The target is a pimeloyl-ACP methyl ester carboxylesterase from Actinomycetes. The site is a patch of helices and loops with several arginines on one side and a proline-rich stretch on the other. A 67-residue minibinder lay across it using two helices.

Target sequence: MVLVHGAYADGSSWSKVIPMLQAAGMNVIAVQNPLTSLADDVAATNFALSRLDGPTVLAAHSYGGTVISQIGLARNVTGLVYVAARAPEAGEDFAALAAKFPTPPVNSGVITSDGFKYLSQSAFLRDFANGVPRKQALELYAAQGPLAVAPPTTSVAAWHKKPTWYAVSKNDRTINPELERFMARRMKATTVEVDAGHLSLVTHPEVISRLILQACAKN

Starting binder: MTKKEYEEEMADLFASFPKQLIDLVEYVKRMGGKLDSPEAMKKLKKIIREFKKDKELIIKQFEEDNA

Computed backbone of the complex, before any changes:
């Protein structure tokens, strides 16, 4: 299986999920995507996918949902798992979709510099990592990967063709929970709701691992 | 948490609260709604509740680290 991190993060955001999947006998790769463009992140994720033989589940957090929605038509991909993640239609203006829902608190803490976006420390701790113990949230902040400002527009929506699972974060301050529910319903995803902030893969790794393993068992 | 970090986080929290209120007003207008509707009032109450919780967490963290 391949695990895809979001913006303002790296592959270490999966660090609590990875050992649970390995204990269940899964061959796991967590990508280290550059966040420099959708094309670059798709290429890095495709490389990770090429290293695996046989049926493969893609799991994504946050922005990583855009990446797996683009690449998920690959022949060996058998399922798509979305964890508090974007799930766009092909060609969809995601900012316009998000504008149909209340503005997330994290937006006021986005800093743009030299063609990249990143989060201030206070917005990271309060709105991106809400619910994560401070020491761990500061470690994740230090590893924050900045996201290129260019909007990531997909040309396909793999979730139309592959089975989907969605973990909704009920206390998400980064992607509005009603937007998460809308995307989960639109995809007809097998859905769980988690009493978590945006980083449910960090605070509720057992719930997230169970959802991923459920997707693996169906294939 | 240091005293400097406490002061910075508290200042950022107090700066973010008016921005969240402005964002709520803009959202309600964008959707053609009323600011005094039950839906808008529910969202306002959530913003206030989260602000109070965030403030208490900053205070608690500072007190624990400096006890």

On the target, the arginines were Arg126 and Arg134 in helices and Arg173 in a loop, while the proline-rich stretch ran from Ala99 to Ser108. All structures and changes in binding described here came from computation, not experiment. Each variant was made from, and compared with, the best design so far, called the parent.

## Variant 1: E9F

E9F was predicted to be very harmful. In the binder's first helix, Glu9 had formed a salt bridge with the target's Arg134, whereas phenylalanine lay against the target's Gln121 and Ser122. That polar surface was probably a poor exchange for a charged partner. Elsewhere, binder Lys43 gained a salt bridge to target Glu178, and binder Arg30 stopped packing on target Ala99. The starting design remained the parent.

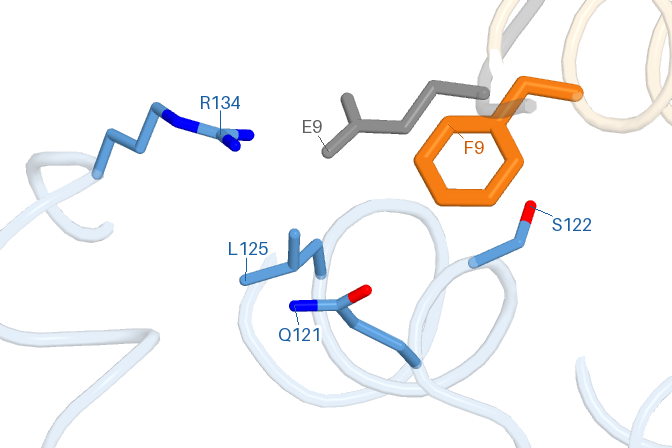
E9F near the target's Gln121, Ser122, Leu125 and Arg134, with the old side chain in gray, the new one in orange and target residues in blue. These views use one predicted model apiece and draw its polar contacts as dashes; some don't hold up in repeat predictions, and the text doesn't count them.

## Variant 2: K43Y/E50V

K43Y/E50V, both in the second helix, was predicted to be helpful. Tyr43 rested on the target's Pro102 as lysine had, and aromatic rings generally stack well on proline. Val50 only grazed the target's Arg173, which glutamate had packed against without a salt bridge. Meanwhile, binder Asp12 gained a salt bridge to target Arg126. Neither edit was tested alone, so the credit could not be divided. Both were carried forward.

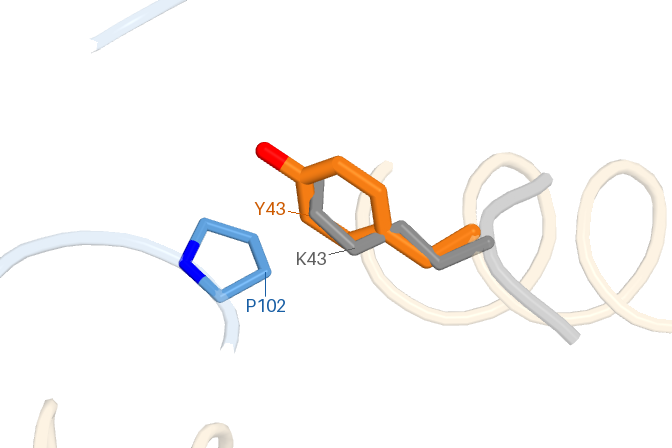
K43Y beside the target's Pro102.

## Variant 3: Q20Y/R30Q

The prediction for Q20Y/R30Q was strongly harmful, and the binder could no longer be placed reliably. In the parent's first helix, Gln20 had packed on the target's Pro105, and Arg30 had hydrogen-bonded to the backbone of the target's Ala99. Tyrosine may have been too bulky, or glutamine too short to stand in for arginine, but the new contacts were unknown. The pair was dropped.

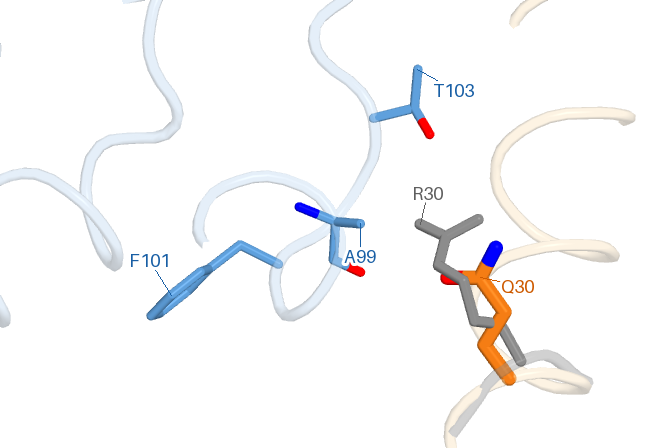
R30Q, with the variant overlaid on the parent's pose, near the target's Ala99, Phe101 and Thr103.

## Variant 4: D12E

D12E was predicted to be harmful and was not kept. Binder Asp12 had combined packing on the target's Ser122 with a salt bridge to its Arg126. Glutamate still touched Ser122 and hydrogen-bonded to it, but the bridge disappeared, and binder Leu13 settled against Arg126. Since the charge was unchanged, the extra methylene probably put the carboxylate in the wrong place.

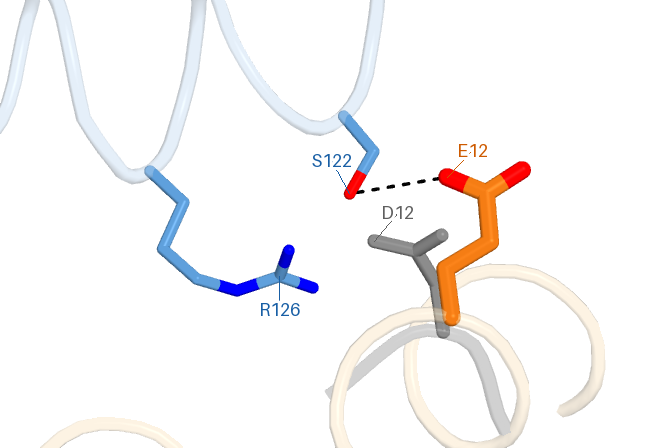
D12E with the target's Ser122 and Arg126.

## Variant 5: M1I

M1I came out as very harmful in the prediction. Met1, in the loop at the binder's N-terminus, had packed against the target's Arg134, and with isoleucine no dependable binding pose emerged. A flexible methionine may lie along an arginine more easily than a branched side chain can, though this contact hardly explained so large an effect. Methionine stayed.

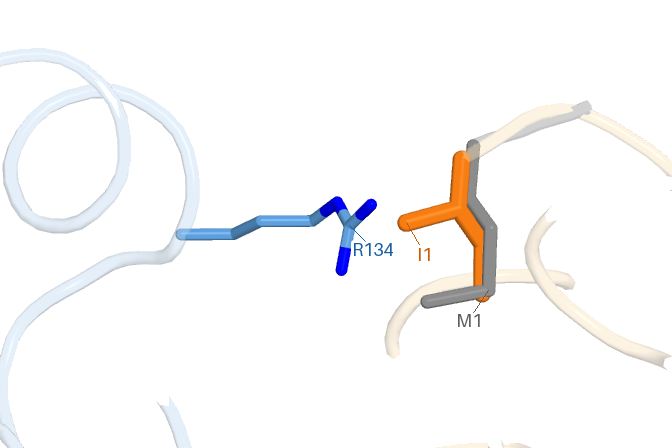
M1I, overlaid on the parent's pose, next to the target's Arg134.

## Variant 6: L57K

L57K was predicted to be helpful. Leu57, in the binder's second helix, had made no consistent contact with the target, and lysine just brushed the target's Gly131. Lysine may have suited a partly exposed position better than leucine, but the contacts offered little explanation. This variant became the parent.

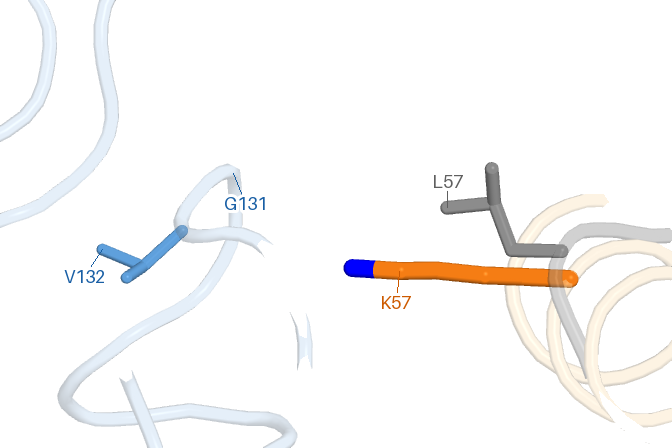
L57K near the target's Gly131 and Val132.

## Variant 7: K19E/Y27W

With K19E/Y27W, the change was predicted to be harmless but no improvement. In the first helix, Glu19 gave up lysine's contact with the target's Ser108. Trp27 kept tyrosine's packing on the target's Phe101 and Pro102, extended it to Lys100, and hydrogen-bonded to the backbone of Lys100 and Phe101. A gain and a loss may have cancelled, or neither may have mattered much. The parent was retained.

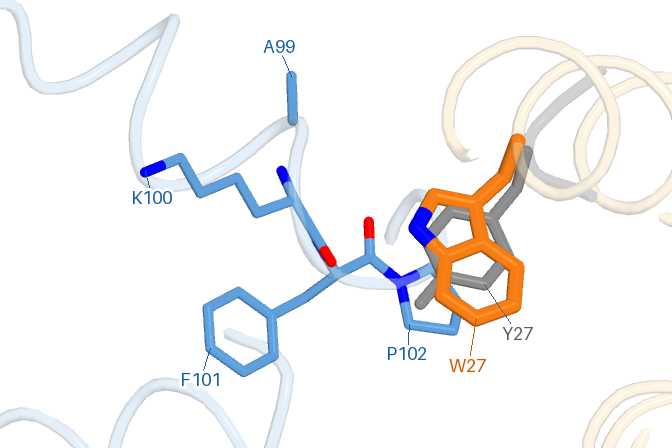
Y27W alongside the target's Ala99, Lys100, Phe101 and Pro102.

## Variant 8: L13F/D23S

L13F/D23S was predicted to be severely harmful, leaving the binder's position uncertain. Both edits were in the first helix, where Leu13 had lightly touched the target's Arg126 and Asp23 had packed on its Thr103. Phenylalanine might have crowded the arginine, and serine might have been too small to cover the threonine, but the two effects could not be separated. Neither edit was kept.

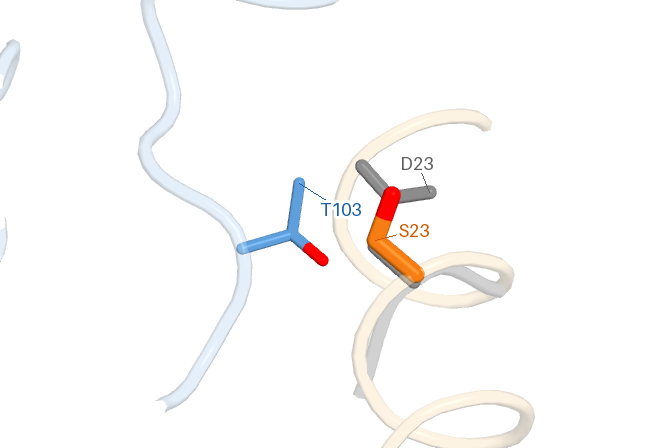
D23S beside the target's Thr103.

## Variant 9: D23M/K57H

D23M/K57H was predicted to be harmless, performing about as well as the parent. Met23 kept the contact with target Thr103 and also reached Ser108, while binder Gln20 gained hydrogen bonds to target Ser108 and the Pro105 backbone. His57 lost lysine's faint touch on target Gly131. Position 23 therefore appeared not to need a negative charge. With no net gain, the parent stood.

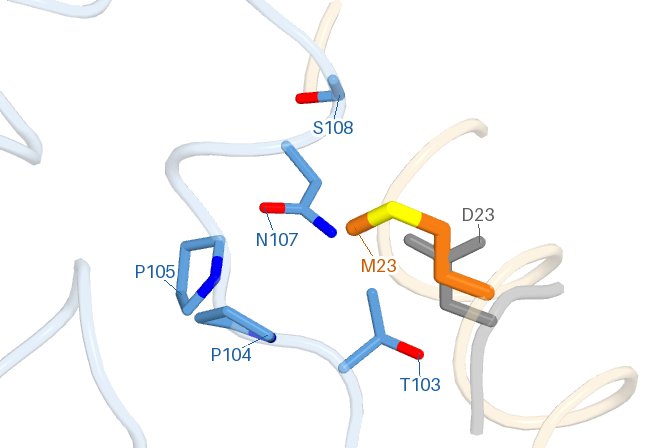
D23M near the target's Thr103, Pro104, Pro105, Asn107 and Ser108.

## Variant 10: D54Q/K55L

A large harmful effect was predicted for D54Q/K55L, in the second helix. Neutral Gln54 still packed on the target's Arg126 but lost aspartate's salt bridge to its Arg173. The bridge from binder Asp12 to Arg126 went too. Binder position 55 made no lasting target contact as either lysine or leucine, so the missing charge at 54 was the likelier cause, though it was not isolated. The variant was discarded.

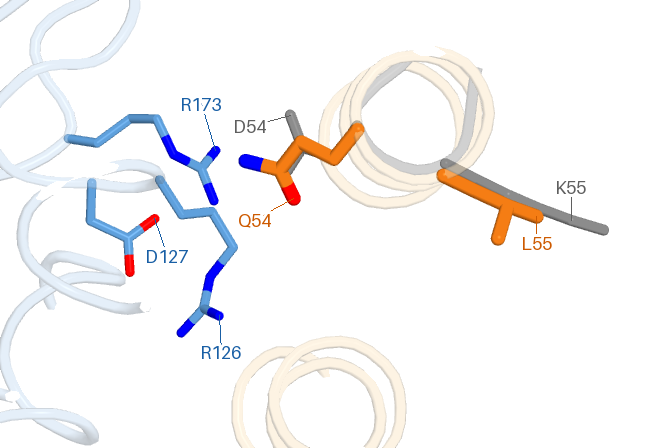
D54Q/K55L with the target's Arg126, Asp127 and Arg173.

## Variant 11: D23N/V50D

D23N/V50D was predicted to be helpful. Asn23 packed on the target's Thr103 as aspartate had. Where valine had scarcely reached the target's Arg173, Asp50 packed against it and formed a salt bridge, joining binder Asp54 one helical turn away. The original glutamate had not made that bridge, which suggested that the shorter acid fitted better. Binder Arg30 also gained a hydrogen bond to the backbone of target Phe101. The new bridge was a plausible source of the gain, but the edits came together, and both entered the parent.

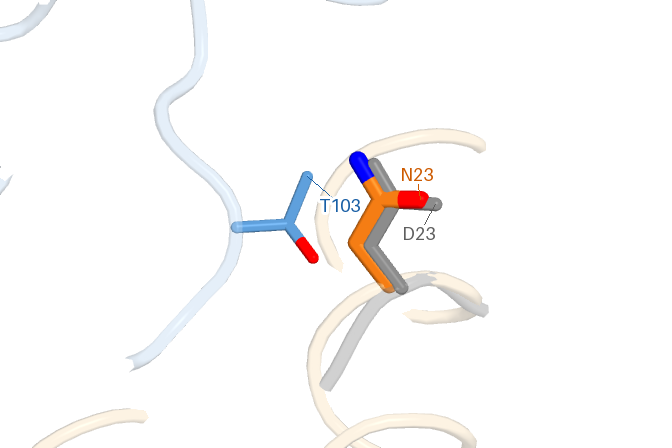
D23N against the target's Thr103.

## Variant 12: L13W/R30S

For L13W/R30S, the predicted effect was harmful. Trp13 touched the target's Arg126 no more firmly than leucine had, and binder Asp12 lost its bridge to that arginine. Ser30 fell out of contact, giving up arginine's hydrogen bonds to the backbone of target Ala99 and Phe101. Binder Gln20 and Tyr27 found backbone hydrogen bonds at target Pro105 and Lys100 respectively, apparently without making up the difference. The parent was unchanged.

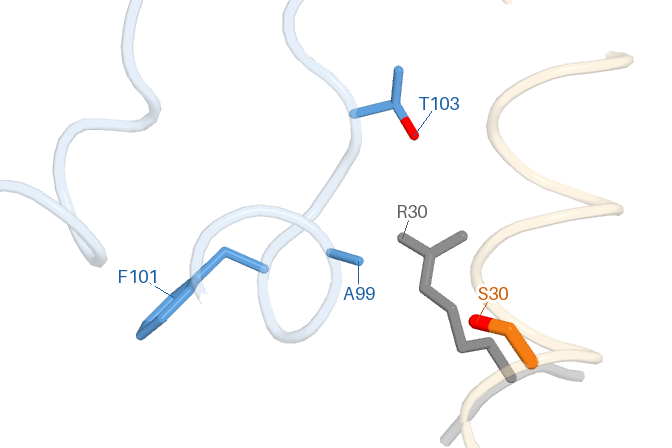
R30S near the target's Ala99, Phe101 and Thr103.

## Variant 13: E5Q/L13F

E5Q/L13F was predicted to be highly harmful and was set aside. Neutralizing Glu5 in the first helix removed its salt bridge to the target's Arg134, and binder Met1 lost contact with that residue too. Phe13 packed on the target's Arg126, but neighboring binder Asp12 lost both Arg126 and Ser122. The start of the helix seemed to have loosened, through the missing charge, the added bulk or both.

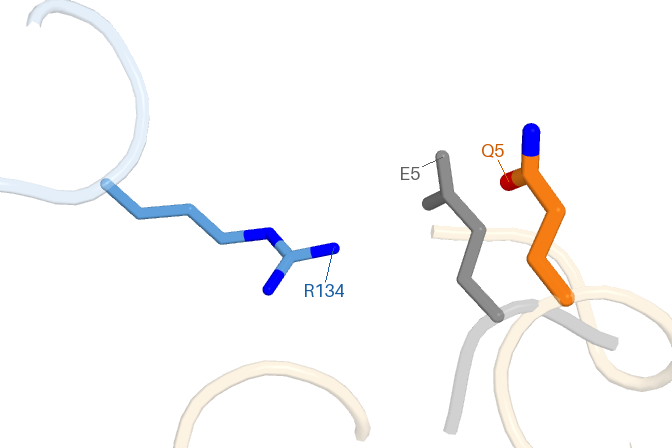
E5Q beside the target's Arg134.

## Variant 14: L13M/R30I

L13M/R30I was predicted to do great harm. Met13, like leucine, only skimmed the target's Arg126. Ile30, whose side chain cannot donate hydrogen bonds, lost contact with target Ala99 and Phe101. Binder Met31 also left target Lys100, although binder Tyr27 picked that residue up. The contacts pointed toward the loss of Arg30, but position 13 had changed as well. Neither edit was carried forward.

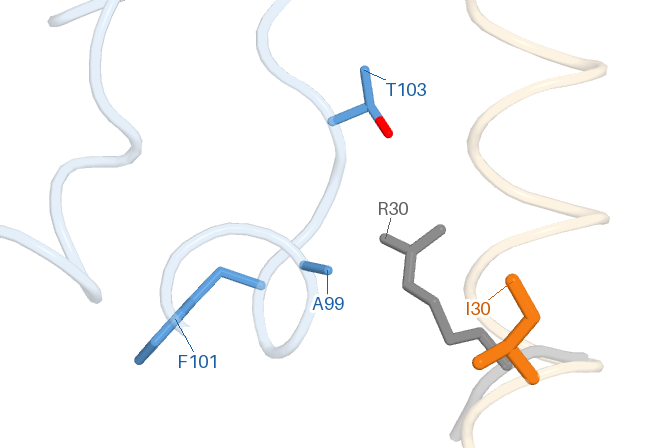
R30I with the target's Ala99, Phe101 and Thr103.

## Variant 15: D12F

On its own, D12F was predicted to be harmful. Phenylalanine spread over the target's Ser122, Ala123 and Arg126 but could not form aspartate's salt bridge to Arg126. Taken with D12E, this suggested that a well-placed charge mattered more here than broader packing. Asp12 was retained.

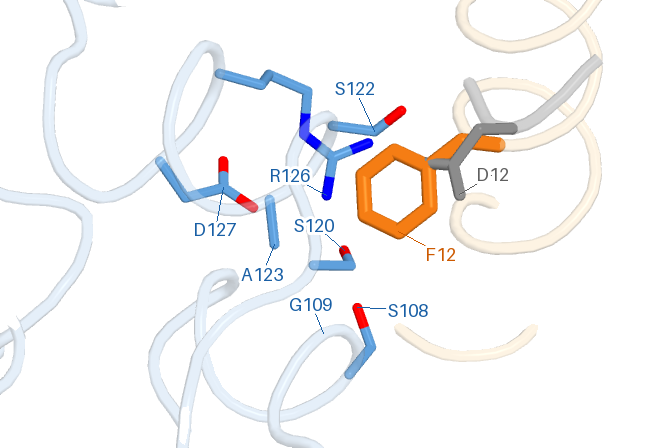
D12F among the target's Ser108, Gly109, Ser120, Ser122, Ala123, Arg126 and Asp127.

## Variant 16: S16R/D54K

S16R/D54K was predicted to be very harmful, and no trustworthy pose was found. In the parent, Ser16 in the first helix had hydrogen-bonded to the target's Arg126, while Asp54 had packed on Arg126 and formed a salt bridge with Arg173. Both edits put positive charge beside these arginines, so repulsion was a likely reason. The pair was rejected.

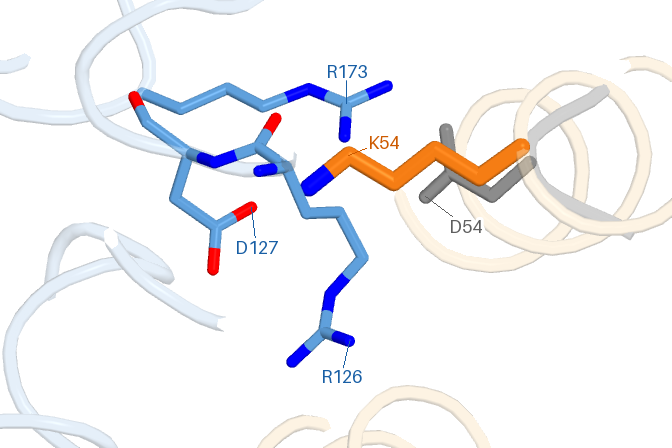
D54K, overlaid on the parent's pose, near the target's Arg126, Asp127 and Arg173.

## The final design and the target's preferences

Variant 11 was the best overall, differing from the start by D23N/K43Y/E50D/L57K. Its predicted binding was far better than the starting design's, and its interface was modelled with confidence.

Final binder: MTKKEYEEEMADLFASFPKQLINLVEYVKRMGGKLDSPEAMKYLKKIIRDFKKDKEKIIKQFEEDNA

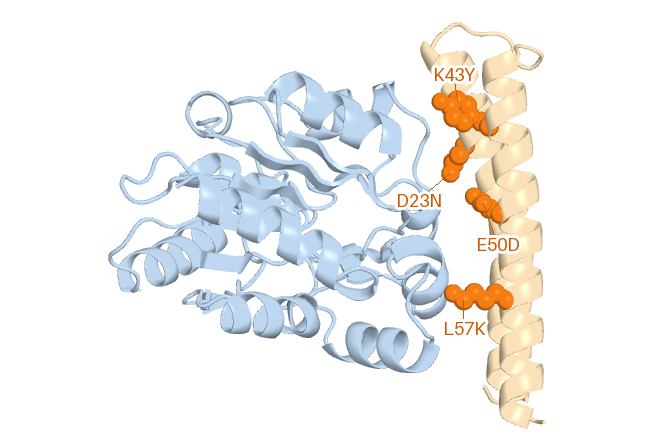
The whole final complex, with the target in pale blue, the binder in pale orange and side chains that differ from the start as orange spheres.

Above all, the predictions favored acids aimed at the target's arginines: binder Glu5 and Glu9 at Arg134, Asp12 at Arg126, and Asp50 and Asp54 at Arg173. Length seemed to matter, since aspartate formed bridges at 12 and 50 where glutamate did not. Around these pairs, binder Met1 and Gln61 packed on Arg134, and Ser16 hydrogen-bonded to Arg126.

Along the proline-rich stretch, they favored packing and hydrogen bonds. Binder Tyr27 and Tyr43 covered target Pro102, Met31 lay on Lys100, Gln20 met Pro105 and Ser108, and Arg30 reached the backbone of Ala99 and Phe101. In paired edits, tryptophan was tolerated at binder position 27, and methionine or asparagine at 23. At the edge, lysine was preferred over leucine at 57.

The predictions argued against trading the arginine-facing acids for aromatic, neutral or positive side chains, and against isoleucine at binder position 1. Every variant that replaced binder Leu13 or Arg30 also fared worse, although neither was ever changed alone.